# Fitting a helical minibinder to RbcX

The binding site on RbcX, a cyanobacterial chaperone for RuBisCO assembly, poses a problem of mixed chemistry. Leucines, isoleucines and tyrosines lie among threonines, glutamines and charged residues, so a binder has to cover nonpolar surface without stranding polar groups away from water.

The target sequence: MDLRQIAKDTTKTLISYLTYQAVRTVLAQLSETDPPRAFWLQRFSGKEKIQDGEAYLQALFQEQQDLAFRILTVREHIAEEIADYLPEMLRSTIQQANMEQRRQQLERMTQVSLEPTVSHPEQSGESESLDTESEGG

The starting binder, 83 residues long: SIYENFLEQLVKLHRELIKERIKLANSKESKEEREAGIKLFEELIDVVDRLIEKGLKTEPDVSKEKIKKDYERNEKLRKKVYN

Co-folded model of the target and the binder:
Amino acid sequence: MDLRQIAKDTTKTLISYLTYQAVRTVLAQLSETDPPRAFWLQRFSGKEKIQDGEAYLQALFQEQQDLAFRILTVREHIAEEIADYLPEMLRSTIQQANMEQRRQQLERMTQVSLEPTVSHPEQSGESESLDTESEGG
Amino acid sequence: SIYENFLEQLVKLHRELIKERIKLANSKESKEEREAGIKLFEELIDVVDRLIEKGLKTEPDVSKEKIKKDYERNEKLRKKVYN
Repeated sequence: MDLRQIAKDTTKTLISYLTYQAVRTVLAQLSETDPPRAFWLQRFSGKEKIQDGEAYLQALFQEQQDLAFRILTVREHIAEEIADYLPEMLRSTIQQANMEQRRQQLERMTQVSLEPTVSHPEQSGESESLDTESEGG
Repeated sequence: SIYENFLEQLVKLHRELIKERIKLANSKESKEEREAGIKLFEELIDVVDRLIEKGLKTEPDVSKEKIKKDYERNEKLRKKVYN
């Protein structure tokens, strides 16, 4: 019996469901405020595998970062709305997945603007922070 | 549409969780390990349960009859083994 694998599969399905609900919410908003973007997002959602919510978000981040962050924010809010009946383990895992997506994309954005020569082969923890890391390390 | 697949996936997950709970209950694990694992499965099944019910109330234009039948079949399987 592989309880860990089953819990992981369940969490992946729940995260994808929450992503789908977030996409629906954003589509409804865009249909009122920016119909061309709503149409674009509908077409994008038909081509990408929204059944895998994390892969869907990563693909969306590459093309429309503001929409991807918006969808991630709505997914976080939906998870809070259903928190009352989420086991603590699932709630924590979903929160961590949201934070990891946000962290990865913020890191990508920061590296594009700051990554010309932060290069010691030692691979420091200071790759993104130049203002105070000299003090910490 | 691509969105109607999510309820079907939830019902499929629901069935798989129920099957794994039954398998654990009939396994050679200690009573303590079986009871702990069954508690985990029941928590997961309950979450999926509530999401299926919410989706049936809120999803437009989904073929709900097949999904309801599959969900009811899952619940009969669950009760047959544990009632």

All structures and outcomes were computed, not measured, with each effect judged by comparing predicted interfaces. Each candidate was made from and compared with the parent, meaning the best design up to that point.

## The second helix and the loop beyond it

The first candidate carried E43M, in the binder's second helix, where Glu43 only grazed the target's Pro87. Predicted affinity for the target worsened, and the starting design remained the parent. The candidate could not be placed reliably, and so marginal an original contact did not explain the loss.

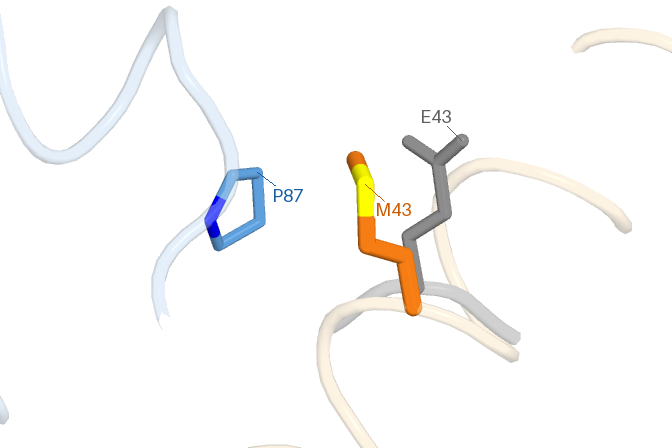
E43M is shown beside target Pro87, with the old side chain gray, the new one orange and the target's residues blue. These views use one predicted model apiece and draw its polar contacts as dashes; the text goes by what most predictions agree on, which may be fewer bonds.

E59Q altered the loop after that helix. The binder's Glu59 formed hydrogen bonds with the target's Tyr20 and Gln21, lay against that tyrosine, and made a salt bridge with target Arg24. With E59Q in place, the binder was expected to bind less well, and the edit was dropped. No dependable binding geometry emerged. Glutamine keeps glutamate's size and can still form hydrogen bonds, so the missing charge opposite the arginine was a likely cause.

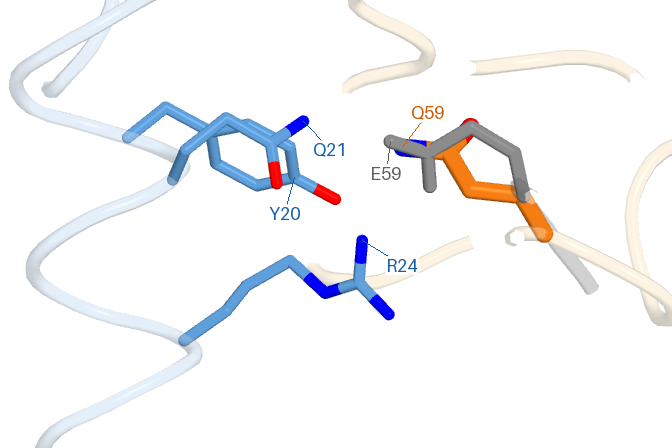
E59Q is shown with target Tyr20, Gln21 and Arg24.

F41Y/R50G changed two positions in the second helix: Phe41 rested against the target's Met1, Leu3 and Ile6, and Arg50 against its Tyr85. What the pair did to modelled binding was weaken it, so neither edit was kept. The candidate's placement was uncertain. A hydroxyl may have suited the nonpolar patch poorly, or glycine may have loosened the helix, but the effects could not be separated.

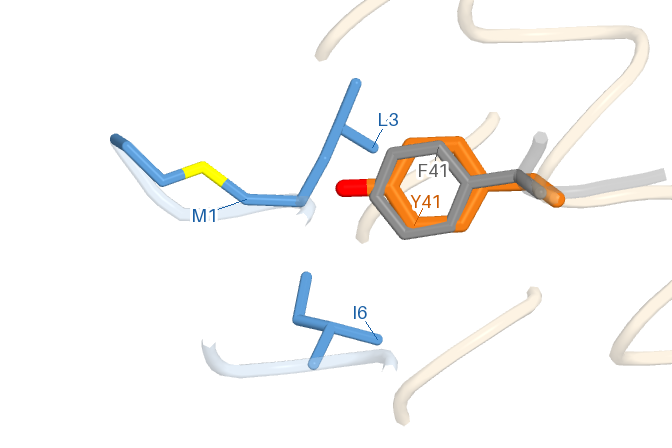
F41Y is shown with target Met1, Leu3 and Ile6.

## Around the target's tyrosines

L10T replaced a leucine in the binder's first helix that leaned on target Tyr17. The computed effect on binding was negative, and the parent stayed. The new contacts could not be established. Threonine is shorter, more polar and less favorable in a helix than leucine, so it probably covered the aromatic ring less well.

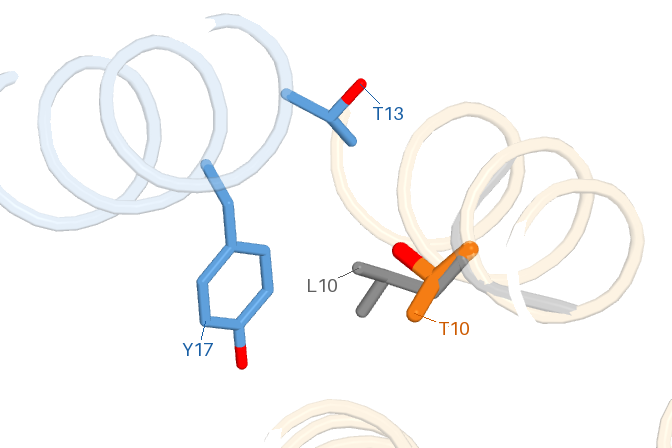
L10T is overlaid on the parent's pose, with target Thr13 and Tyr17.

Y3V edited the binder's N-terminal loop, where Tyr3 touched the target's Tyr20. Predicted affinity fell, and Tyr3 was retained. The complex had no trustworthy arrangement, but valine plausibly lacked the reach and broad face that let tyrosine meet the target from a loop.

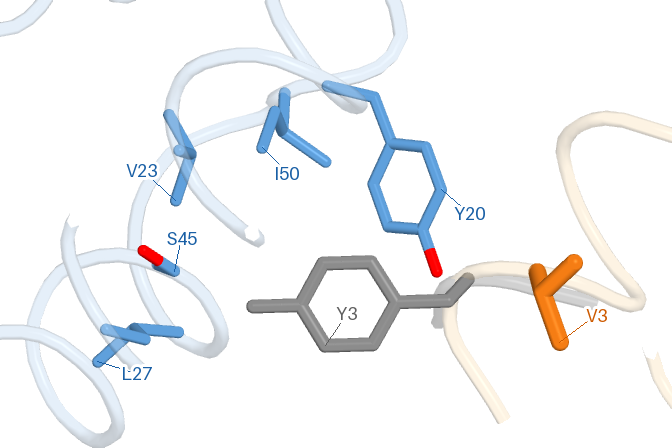
Y3V is shown with target Tyr20, Val23, Leu27, Ser45 and Ile50.

V47W/R50L returned to the second helix. The binder's Val47 sat among the target's Leu14, Leu86 and Pro87, while its Arg50 lay along target Tyr85. With both edits in place, weaker binding was predicted, and the pair was set aside. No reliable fit was found. Tryptophan may have been too bulky for a space occupied by valine, although the leucine could also have contributed.

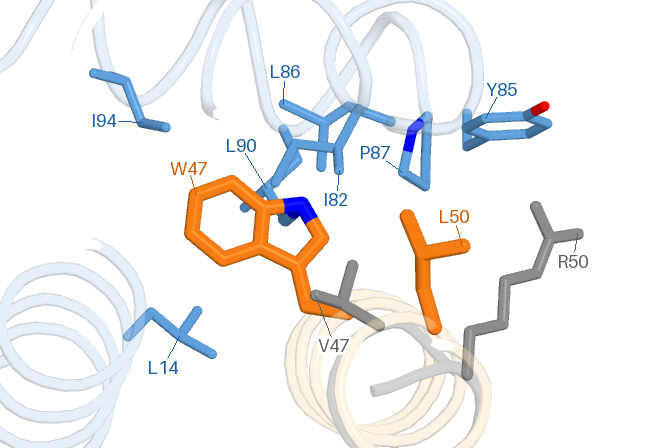
V47W/R50L is shown with target Leu14, Ile82, Tyr85, Leu86, Pro87, Leu90 and Ile94.

## Along the first helix

F6K exchanged an aromatic ring for a flexible, charged side chain. The binder's Phe6 had contacted the target's Ser16, Tyr17, Tyr20, Ile50 and Gln51. The edit greatly strengthened predicted binding, and this candidate became the parent.

Lys6 kept those contacts except the one with target Ser16, and added a hydrogen bond to the backbone of target Ile50. Lysine probably suited both sides of the site's chemistry: its hydrocarbon stem could lie against the tyrosines while its amino group reached a backbone carbonyl in the target's loop.

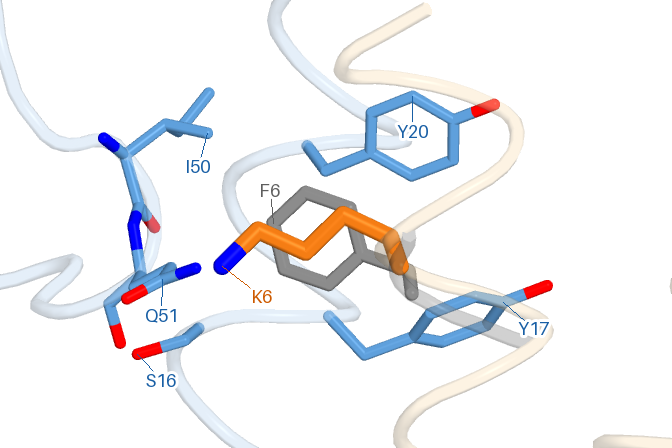
F6K is shown with target Ser16, Tyr17, Tyr20, Ile50 and Gln51.

L13D was made farther along the helix, where Leu13 covered the target's Thr10 and Thr13. The effect on modelled binding was strongly negative, and Leu13 stayed. The candidate had no well-defined position on the target. Although threonines are polar, their methyl groups offer nonpolar surface, and aspartate probably gave up that packing while bringing a charge into a sheltered spot.

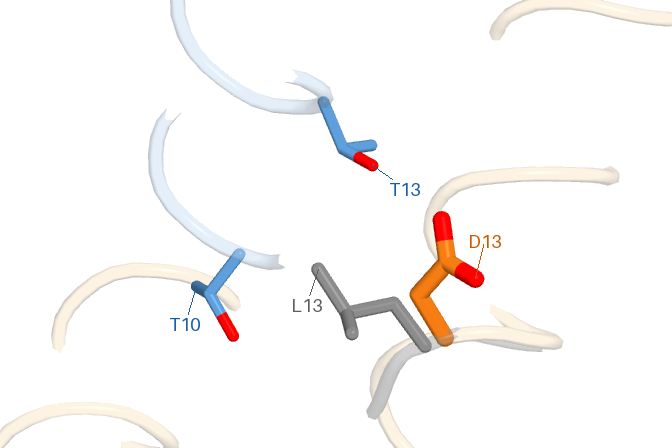
L13D is overlaid on the parent's pose, with target Thr10 and Thr13.

K6V/Q9V replaced both Lys6, with its tyrosine packing and hydrogen bond to target Ile50, and Gln9, which only brushed target Gln51. Predicted affinity dropped sharply, so the parent was unchanged. The bound arrangement was unresolved. Valine's side chain could not have supplied lysine's hydrogen bond, but the loss could not be assigned to either edit alone.

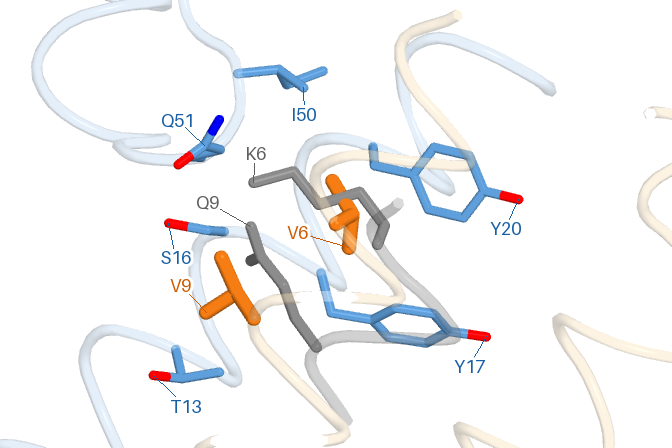
K6V/Q9V is shown with target Thr13, Ser16, Tyr17, Tyr20, Ile50 and Gln51.

Q9A left Lys6 intact and trimmed only the glutamine that skimmed target Gln51. With this edit, the binder was expected to bind far worse, and it was not carried forward. Ala9 made no lasting contact with the target. Losing so light a touch hardly explained the size of the effect, though a polar side chain may have mattered here.

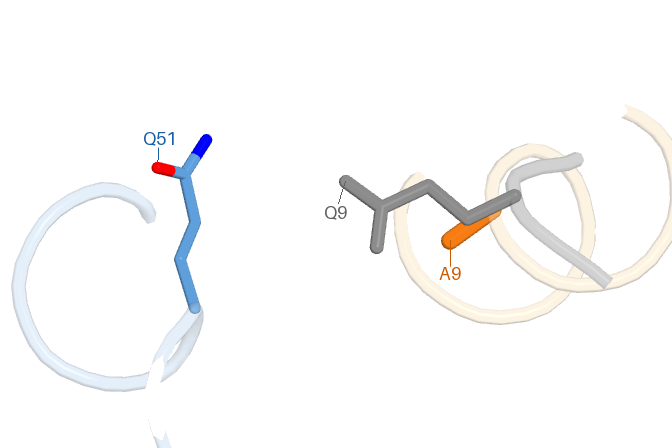
Q9A is shown with target Gln51.

E16K reversed the charge of the binder's Glu16, a first-helix residue with no persistent target contact. The reversal strengthened computed binding, giving a new parent with F6K/E16K. Lys16 had no regular partner on the target either, so contacts did not account for the gain. Longer-range electrostatics or an effect on the binder's own helix were possible explanations.

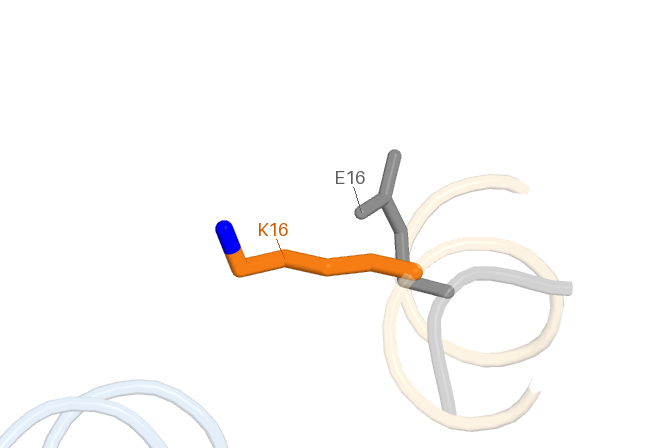
E16K is shown with no target residue near enough to be drawn.

## Where the helices meet target Tyr85, Tyr17 and Leu3

R50F placed an aromatic ring in the second helix, where Arg50 lay against target Tyr85. The predicted effect on binding was roughly neutral, and the parent kept arginine. Phe50 touched the target's Ile82 as well as its Tyr85. Either a ring or arginine's long side chain apparently served here, and broader contact brought no clear advantage.

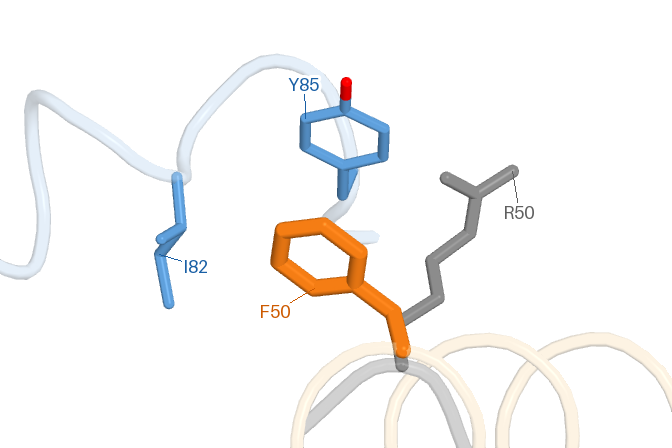
R50F is shown with target Ile82 and Tyr85.

L7Y enlarged a first-helix leucine that rested on target Tyr17. Modelled affinity worsened greatly, and the edit was discarded. Tyr7 still met that tyrosine and added a hydrogen bond to target Gln21, while binder Leu40 gained contact with target Met89.

Elsewhere, binder Ile2 lost contact with target Gly46, binder Thr58 lost its backbone hydrogen bond to target Arg24, and binder Glu59 no longer lay against target Tyr20. The larger ring may have shifted the binder, so that a new hydrogen bond came at the expense of existing interactions.

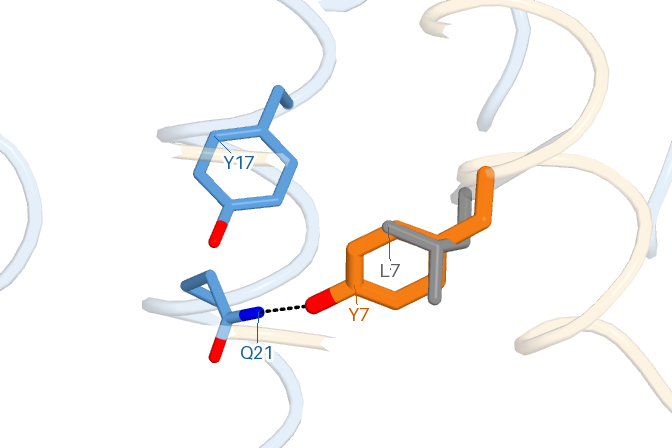
L7Y is shown with target Tyr17 and Gln21.

Q9T/F41L edited both helices. The binder's Gln9 lightly touched target Gln51, and its Phe41 spanned the target's Met1, Leu3 and Ile6. With the pair in place, the binder was predicted to bind better, and both edits joined the parent.

Thr9 just reached target Thr13, and Leu41 contacted only target Leu3. Binder Leu44 gained contact with target Ala7, while binder Ile2 lost target Gly46. Smaller side chains may have let the helices settle differently, with position 9 still polar and position 41 still nonpolar, but neither edit was tested alone.

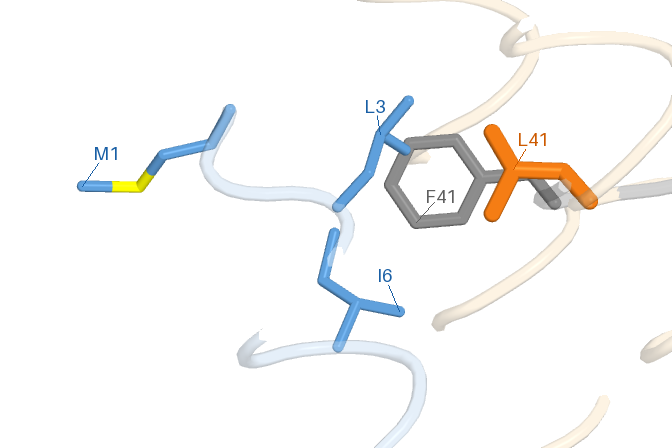
F41L is shown with target Met1, Leu3 and Ile6.

## The binder's loops beside target Tyr20

E59M put a nonpolar side chain in the loop after the second helix. In this parent, Glu59 formed hydrogen bonds with the target's Tyr17, Tyr20 and Gln21, lay against its Tyr20 and Arg24, and made a salt bridge with that arginine. The edit weakened predicted binding and was left out.

Met59 found no stable contact. Binder Ile2 and Val47 lost target Ser45 and Pro87, respectively, although binder Glu20 gained target Met1. Together with E59Q, this suggested that the polar cluster favored a carboxylate.

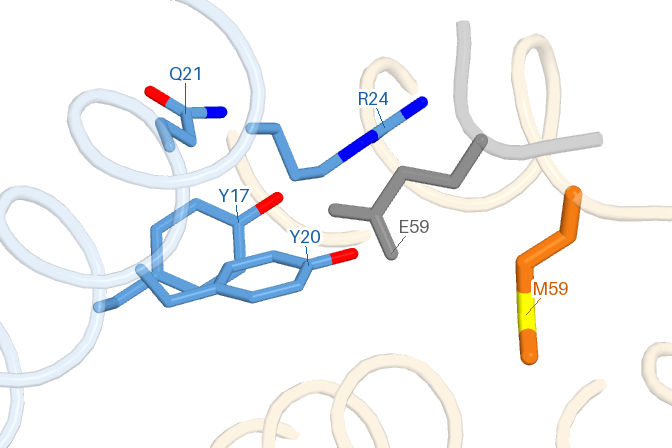
E59M is shown with target Tyr17, Tyr20, Gln21 and Arg24.

I2P altered the binder's N-terminal loop, where Ile2 touched the target's Tyr20 and Ser45. The computed effect on binding was about neutral, and the parent was retained. Pro2 did not consistently reach the target, and binder Glu59 lost its packing against target Arg24. These particular packing contacts probably contributed little.

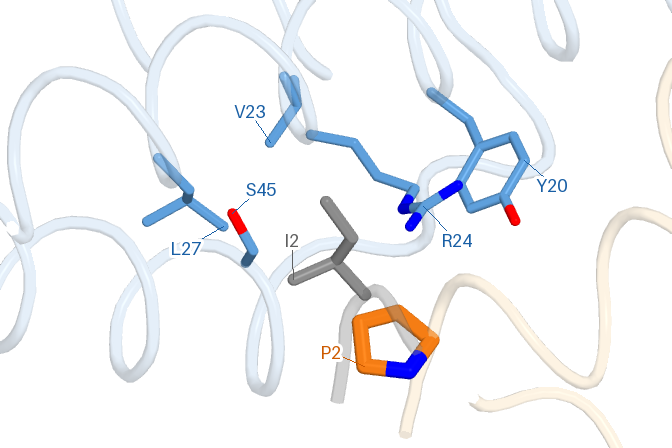
I2P is shown with target Tyr20, Val23, Arg24, Leu27 and Ser45.

## The interface as a whole

The best design of the series carried F6K/Q9T/E16K/F41L. It ranked far above the start in predicted binding, and its interface was modelled with confidence.

Its sequence: SIYENKLETLVKLHRKLIKERIKLANSKESKEEREAGIKLLEELIDVVDRLIEKGLKTEPDVSKEKIKKDYERNEKLRKKVYN

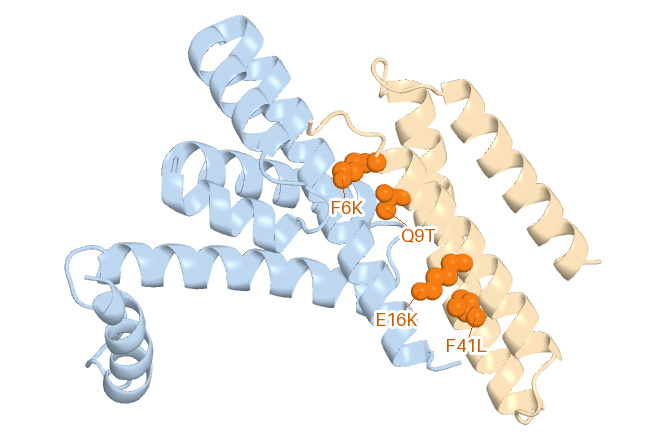
The whole final complex is shown with the target pale blue, the binder pale orange and the side chains that differ from the start as orange spheres.

The predictions favored a nonpolar core with well-placed polar anchors. In the core, binder Leu7, Leu10 and Leu51 gathered around target Tyr17, and binder Leu13 covered target Thr10 and Thr13. Binder Leu41 and Leu44 met the target's N-terminal helix, and binder Val47 met its loop from Tyr85 to Pro87.

The favored anchors were lysine at binder position 6, reaching past the target's tyrosines toward its Ile50, and glutamate at position 59, facing target Tyr20, Gln21 and Arg24. The predictions also preferred tyrosine over valine at binder position 3, lysine over glutamate at 16 and, more tentatively, a polar residue at 9. Positions 2 and 50 tolerated proline and phenylalanine, respectively.

They disfavored short polar or charged replacements for the binder's Leu10 and Leu13, loss of the charge at 59, and bulky aromatic rings at 7 and possibly 47.